# Binding a RidA family protein

The binder covers a surface of helices and flanking loops on a RidA family protein from Alphaproteobacteria, where nonpolar side chains lie among charged ones.

Target sequence: MMKRIEPNPNAQPQTHANAILSGDDLFIAGQVGIDRKTGATVDGIASQAKVALENIEAIVTTAGGGIGDVAKLTIFVADMEAFAAHAAELQGAIFSTFPDGYLPAISLIGVTALLSPEYLIEIEGHAKIDGGS

Starting minibinder, 85 residues: SEDEKEVREALKKAFIEAGMSEEDAEREANGQVAAKKIADEVYDKLQKKLETSKNPEFKEMLEEALAGEEERKDEFDALIAKAKQ

Co-folded model of the target and the binder:
């Protein structure tokens, strides 16, 4: 049985789920760098990445897991030159998110465009929620 | 916070003076303030990891990330200083 995971109890209607839990497998839709308080797109690829990772953590926590249960991330960047210029800060966003001694498998891919020109990065993921009811 | 409100208003005013609509200037100011808060949070977390890490290779990577965050902080401070002129 599949369960929709929604970390925000006041979420507005959406065209897709933020995540689906099917057994122990949590499929996490792409997350972008929008500030929840204002709806503004956060400035800069590294800050957008951190917000996207925080959204993933909230999703995994709502499903009954923790950030260390994330097995795979796929990272989409709209501009590979911008990514290269800020790679150290992006690494910092990742290191500040995951426990010491753990990193998920990661693919990083350049794309022609994301849904809005303001989005510099989008992150989707897969987590294994052992005993996730 | 009151400092955050002051910074947001200074940035919005500067963006309007630079030719942005009020709506776009507000959105951009909000995005800049949110980015600063995130950068400060990341910096603090990386600094704590650096203080406790015993792995030299990881410490080097943390130092590189912290240097990048310091550059972002300097850029933001310069932006604020210019906006308040």
């Amino acid at each position: 049985m599949m369960k929709r995971i929604e970390p925000n109890p006041n979420a507005q209607p959406q065209t897709h789920a933020n995540a689906i839990l099917s057994g122990d497998d949590l499929f996490i839709a792409g997350q972008v760098g929008i500030d929840r308080k204002t709806g503004a797109t956060v400035d800069g690829i590294a800050s957008q990445a951190k917000v996207a990772l925080e959204n993933i953590e909230a999703i995994v926590t709502t499903a009954g897991g923790g950030i260390g249960d994330v097995a795979k991330l796929t990272i989409f960047v709209a501009d590979m030159e911008a990514f290269a210029a800020h790679a150290a800060e992006l690494q910092g966003a990742i290191f500040s998110t995951f426990p010491d001694g753990y990193l998920p498998a990661i693919s990083l891919i350049g794309v022609t465009a994301l849904l809005s020109p303001e989005y510099l990065i989008e992150i989707e993921g897969h987590a294994k929620i052992d005993g996730g009811s | 916070s009151e400092d955050e409100k002051e910074v947001r208003e200074a940035l919005k005013k500067a963006f309007i003076e630079a030719g942005m609509s009020e709506e776009d200037a507000e959105r951009e100011a909000n995005g800049q303030v949110a980015a600063k808060k995130i950068a400060d949070e990341v910096y603090d977390k990386l600094q704590k990891k650096l203080e406790t890490s015993k792995n030299p290779e990881f410490k080097e990577m943390l130092e590189e990330a912290l240097a990048g965050e310091e550059e972002r902080k300097d850029e933001f401070d310069a932006l604020i200083a210019k906006a308040k002129q």

At the outset, the binder's second helix runs from target D43 past K50 to F95 and D100, while its third meets target F95 and E89. All structures and outcomes here are computed, not measured.

Each design makes substitutions in the best design so far and is compared with it. They carry forward only if it takes the lead.

## Design 1

Is R27V + M61Y predicted to weaken or strengthen the binder's grip?

It weakens it. Binder position 27 gives up a faint contact with target E118, and binder K49 loses its hydrogen bond to the target F95 backbone. Y61 rests against F95 as methionine did, so the ring offers no evident gain.

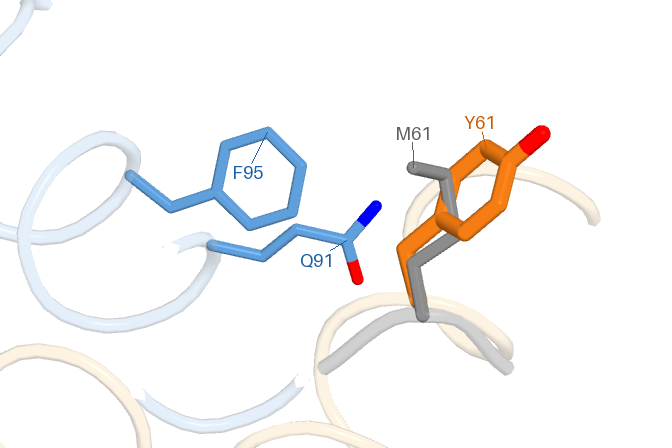
M61Y near target Q91 and F95, with the old side chain gray, the new one orange and target residues blue. Each close-up shows one of several predicted models, with close polar atoms joined by dashes; the discussion ignores those that don't recur across predictions.

## Design 2

E28V + L62V: keep or toss, for predicted binding?

Either, as it hardly changes; the starting design stays. V28 removes a negative charge near target D43, while the shorter V62 only grazes target F95. Relieved repulsion may offset poorer packing.

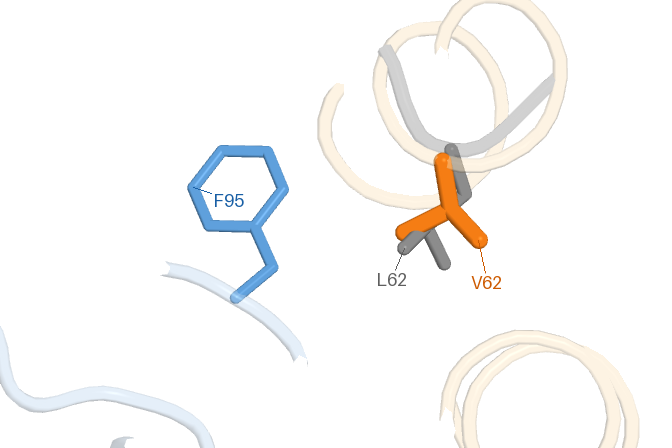
L62V beside target F95.

## Design 3

Does V42A + F58Y lose predicted affinity?

Yes, a great deal, and the binder cannot be placed with confidence. Binder V42 lay against target K50, and binder F58 against target F95. Without a reliable structure, the cause remains open.

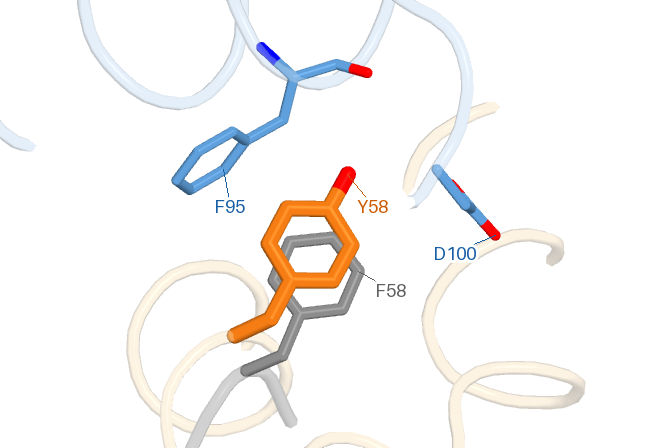
F58Y near target F95 and D100, with the variant overlaid on the earlier pose.

## Design 4

Is L62V + A65M expected to at least match the best design so far?

No, it falls far short, with no dependable binding arrangement. Binder L62 contacted target F95, and binder A65 skimmed target A88 and G92. Since design 2 tolerated L62V, the long methionine is the likelier problem, perhaps through crowding.

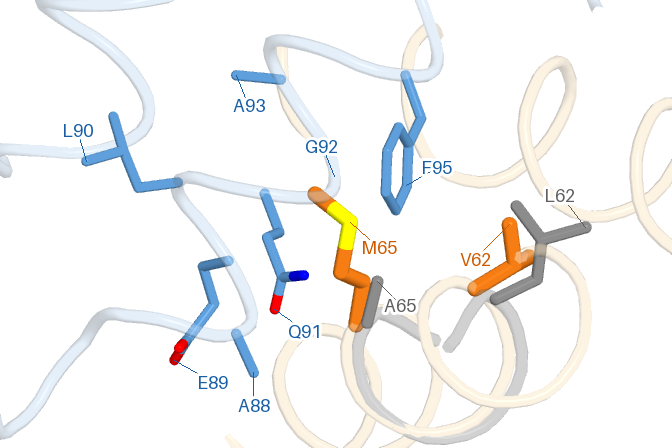
A65M + L62V overlaid on the earlier pose, near target A88, Q91, G92 and F95.

## Design 5

Does V42A + K49R strengthen predicted binding?

No, it becomes much weaker, and the binder's placement is uncertain. Binder K49 had hydrogen-bonded to the target backbone at F95 and F98 and paired with D100. Arginine keeps the charge but changes the geometry. V42A also featured in design 3, so neither substitution can be singled out.

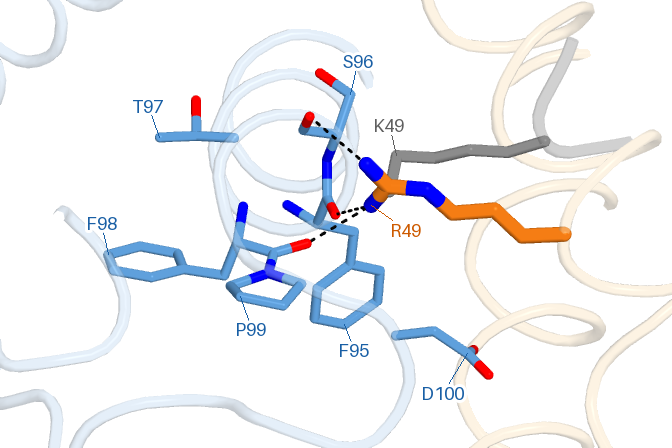
K49R near target F95, F98 and D100.

## Design 6

Is predicted binding impaired by D40E + E69L?

Not at all; it improves, and this becomes the best design so far. Binder position 40 has no lasting target contact either way. Binder E69 had brushed target E89, whereas L69 settles against A88 and E89, plausibly replacing repulsion with nonpolar packing.

The binder also shifts. Its E41 now forms a salt bridge with target K50, its V42 faces target G92 and A93, and its G31 loses a backbone hydrogen bond to target D43.

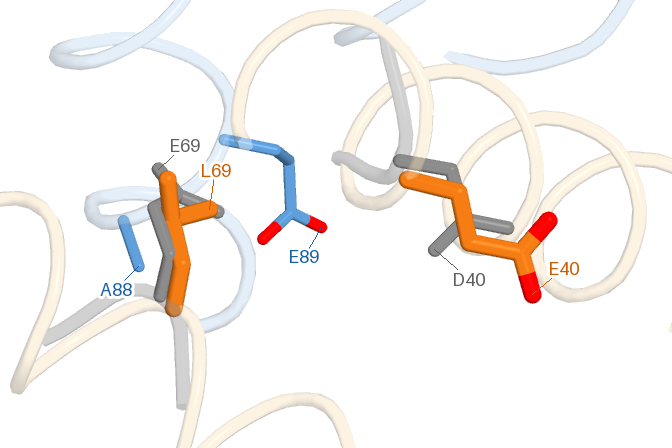
E69L + D40E with target A88 and E89, the old binder overlaid on the new pose.

## Design 7

Would A35Q + V42H loosen or tighten the modelled grip?

It loosens it greatly. Binder Q35 reaches further than alanine, hydrogen-bonding to the target backbone at I45 and A46, and binder H42 adds a bond to target S96. Yet the salt bridge from binder E41 to target K50 disappears. The larger side chains may disturb the fit.

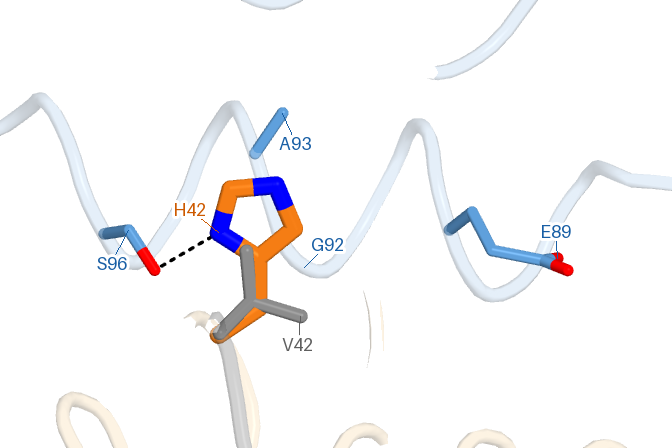
V42H near target E89, G92, A93 and S96.

## Design 8

Judged on predicted binding, is V42A + A65V worth keeping?

Yes, binding improves, and both carry forward. Binder A42 retains target G92 but releases A93, while binder V65 adds target Q91 to its contact with F95. Shrinking one side chain and enlarging the other may seat the helices better. Unlike in designs 3 and 5, V42A arrives after the shift and with a different partner.

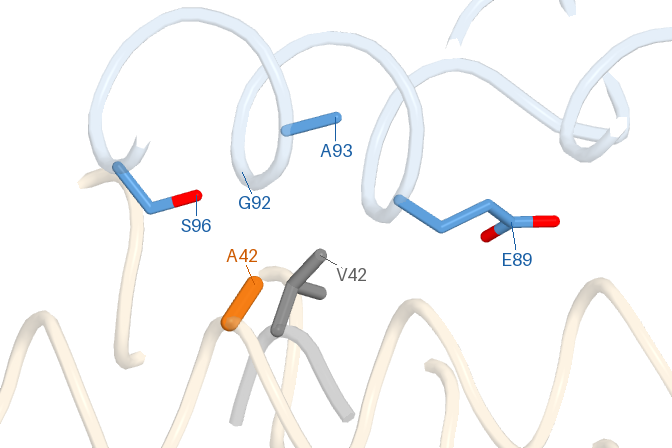
V42A near target E89, G92, A93 and S96.

## Design 9

Does T52R + F58Y cost predicted affinity?

No, it gains affinity and becomes the best design so far. Binder T52 made no consistent contact, but the long, positive R52 forms a salt bridge with target D100. Binder Y58 meets target F95, D100 and G101, as phenylalanine did. The new charge pair is a plausible explanation, though its effect is not isolated.

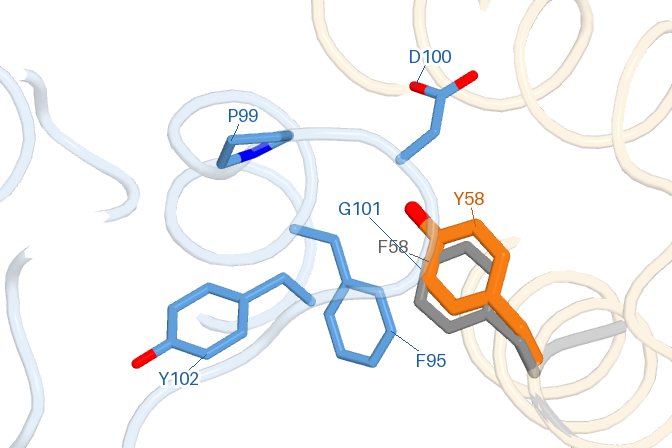
F58Y beside target F95, D100 and G101.

## Design 10

Does E41I + L62D equal or beat the best design so far in predicted binding?

No, it falls far below. Binder I41 cannot keep the salt bridge to target K50, and binder D62 puts a charge beside target F95, losing most of leucine's contact. Binder K49 and R52 also lose their salt bridges to target D100. Both substitutions look chemically mismatched.

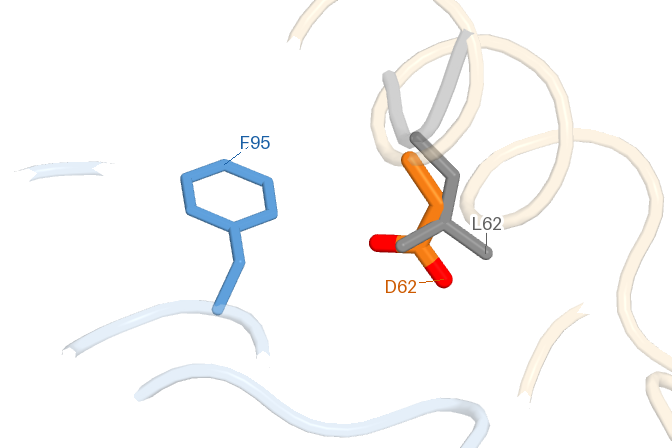
L62D beside target F95.

## Design 11

Is A35K + R72K predicted to strengthen binding?

No, it weakens sharply. Binder K35 adds contacts with target A46 and H86 to alanine's contact with E89. Binder K72, however, lacks arginine's hydrogen bond to target H86 and salt bridge with E89. Arginine's broad, branched tip may engage these neighbours together better than lysine can.

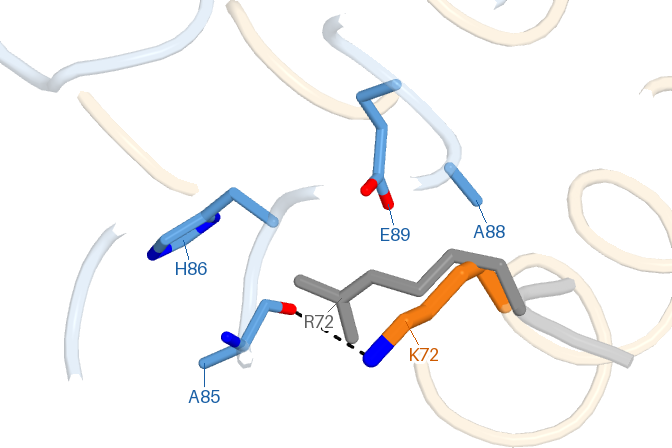
R72K near target A85, H86, A88 and E89.

## Design 12

Does R27Y + Y58F impair modelled binding?

Yes, it does. Binder Y27 stays against target D43 and adds a hydrogen bond to the G44 backbone, while binder F58 keeps tyrosine's contacts. These contacts do not explain the decline, though losing a positive charge near D43 could contribute.

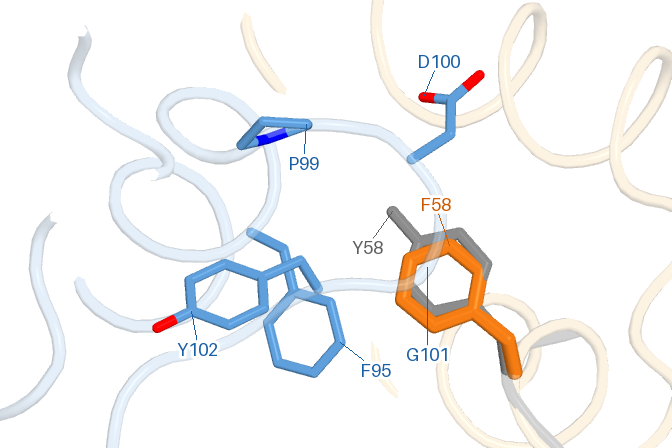
Y58F beside target F95, D100 and G101.

## Design 13

Should I38P + E41A weaken or strengthen the computed grip?

It weakens it. Binder P38 keeps target K50 but loses A46, and proline tends to disrupt helices. Binder A41 forfeits the salt bridge to K50. New contacts from binder E28 and Q32 to target H86 apparently do not compensate.

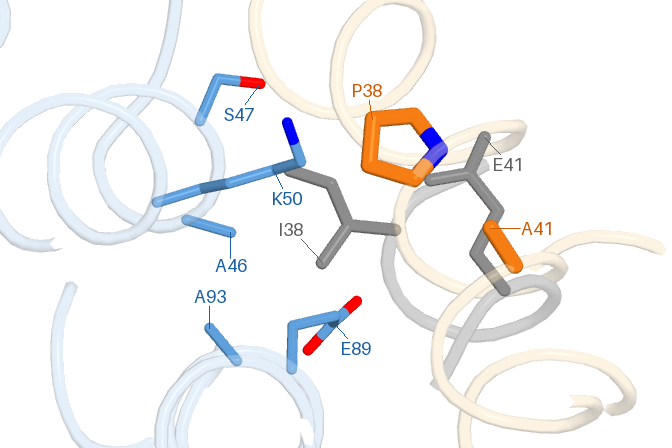
I38P + E41A near target A46, S47 and K50.

## Design 14

G31L + A42I: keep or toss, going by predicted binding?

Toss; binding is much worse. Binder L31 presses against target D43, which glycine only brushed, and binder I42 extends beyond target G92 to A93. Meanwhile, binder R27 and N30 lose hold of D43. The added bulk may displace that end of the helix.

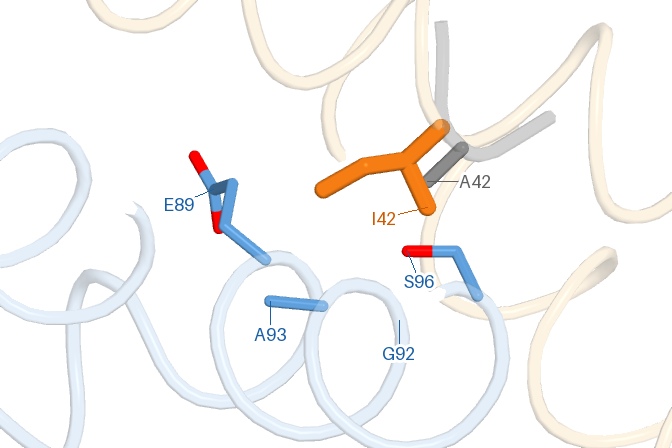
A42I near target E89, G92, A93 and S96.

## Design 15

Is N30H + A39K expected to lose affinity?

Yes, by a wide margin. Binder H30 preserves asparagine's hydrogen bond to target D43, and binder K39 contacts target E89 more fully than alanine did, without a salt bridge. Binder R27, A35 and R72 lose their packing against target D43, E89 and A88, respectively, perhaps because lysine crowds the interface.

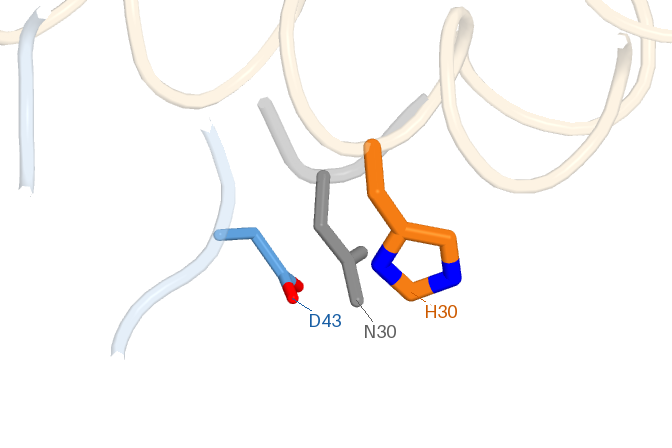
N30H beside target D43.

## Design 16

Can A42P + R72I hold its own in predicted binding against the best design so far?

No, it trails far behind. Binder P42 makes only faint contact with target G92 and S96 and may distort its helix. Binder I72 still touches target E89 but loses arginine's salt bridge there and its hydrogen bonds to A85 and H86.

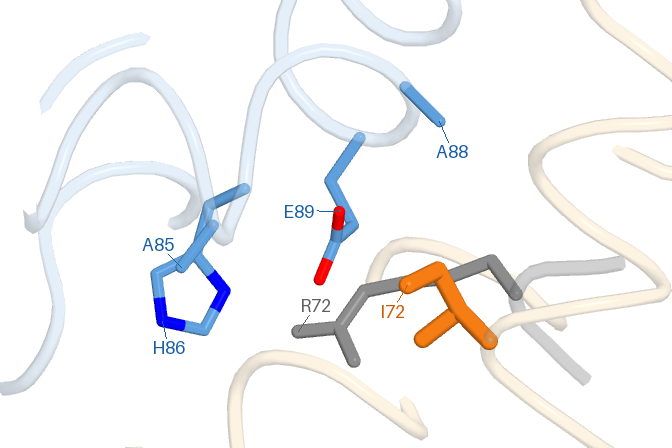
R72I near target A85, H86, A88 and E89.

## Design 17

Does E51K + M61Q strengthen computed binding?

No, it stays about the same, so neither carries forward. Binder position 51 has no stable target contact with either charge. Binder Q61 lies against target F95 as methionine did, suggesting that this spot accepts a polar side chain of similar size.

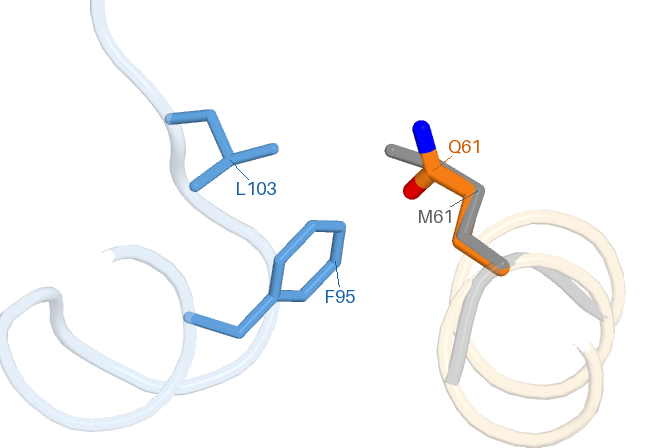
M61Q near target F95 and L103.

## Design 18

Is I38L + L46Y predicted to impair binding?

Yes, severely, and no trustworthy bound structure emerges. Binder I38 had fitted against target A46 and K50, and binder L46 against target F95. Different branching or a bulky ring could spoil those fits, but there are no reliable contacts to check.

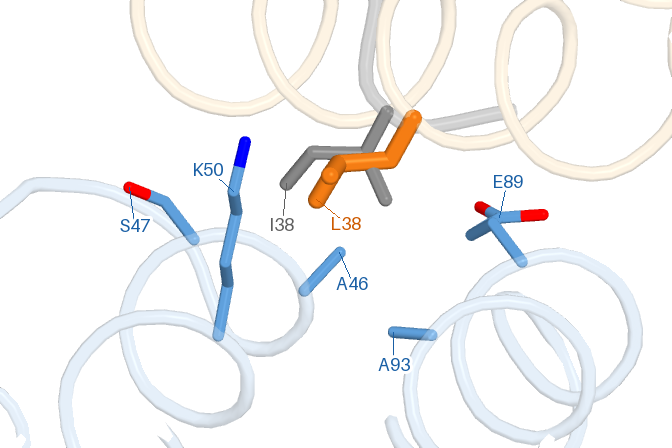
I38L near target A46, S47 and K50.

## The resulting binder

Design 9 is the best overall, carrying D40E + V42A + T52R + F58Y + A65V + E69L. Its predicted binding is far better than the starting design's, and its interface is modelled with confidence.

Final sequence: SEDEKEVREALKKAFIEAGMSEEDAEREANGQVAAKKIAEEAYDKLQKKLERSKNPEYKEMLEEVLAGLEERKDEFDALIAKAKQ

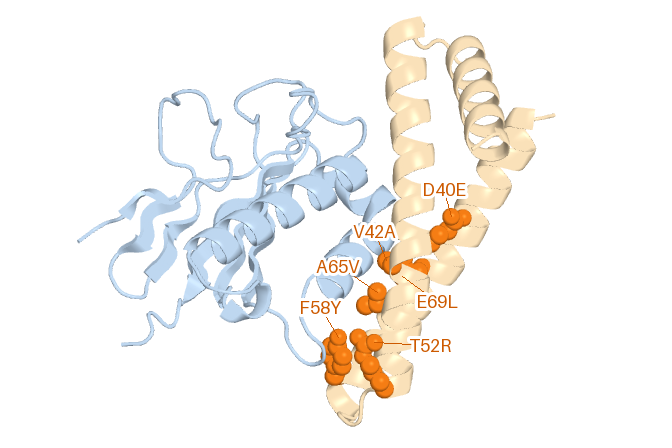
The final complex, with the target pale blue, the binder pale orange and side chains that differ from the start as orange spheres.

## What this target wants

The predictions favor a largely nonpolar cluster around target F95, formed by binder L46, Y58, M61, L62 and V65. They also favor binder I38 against target A46 and K50, a small residue at binder 42 facing target G92, and leucine at binder 69 against target A88.

Around this core, they favor complementary polar groups: binder E41 for target K50, binder K49 and R52 for target D100, and binder R27 and N30 near target D43. Binder R72 engages target A85, H86 and E89 together, which neither lysine nor isoleucine reproduces.

Because substitutions came in pairs, the cautions are inferences. The predictions discourage bulk at binder 31, 35, 39 and 42, proline within the second helix, aspartate at binder 62, and replacing binder E41 or R72. Added hydrogen bonds offer no assurance of better predicted binding when established contacts are lost.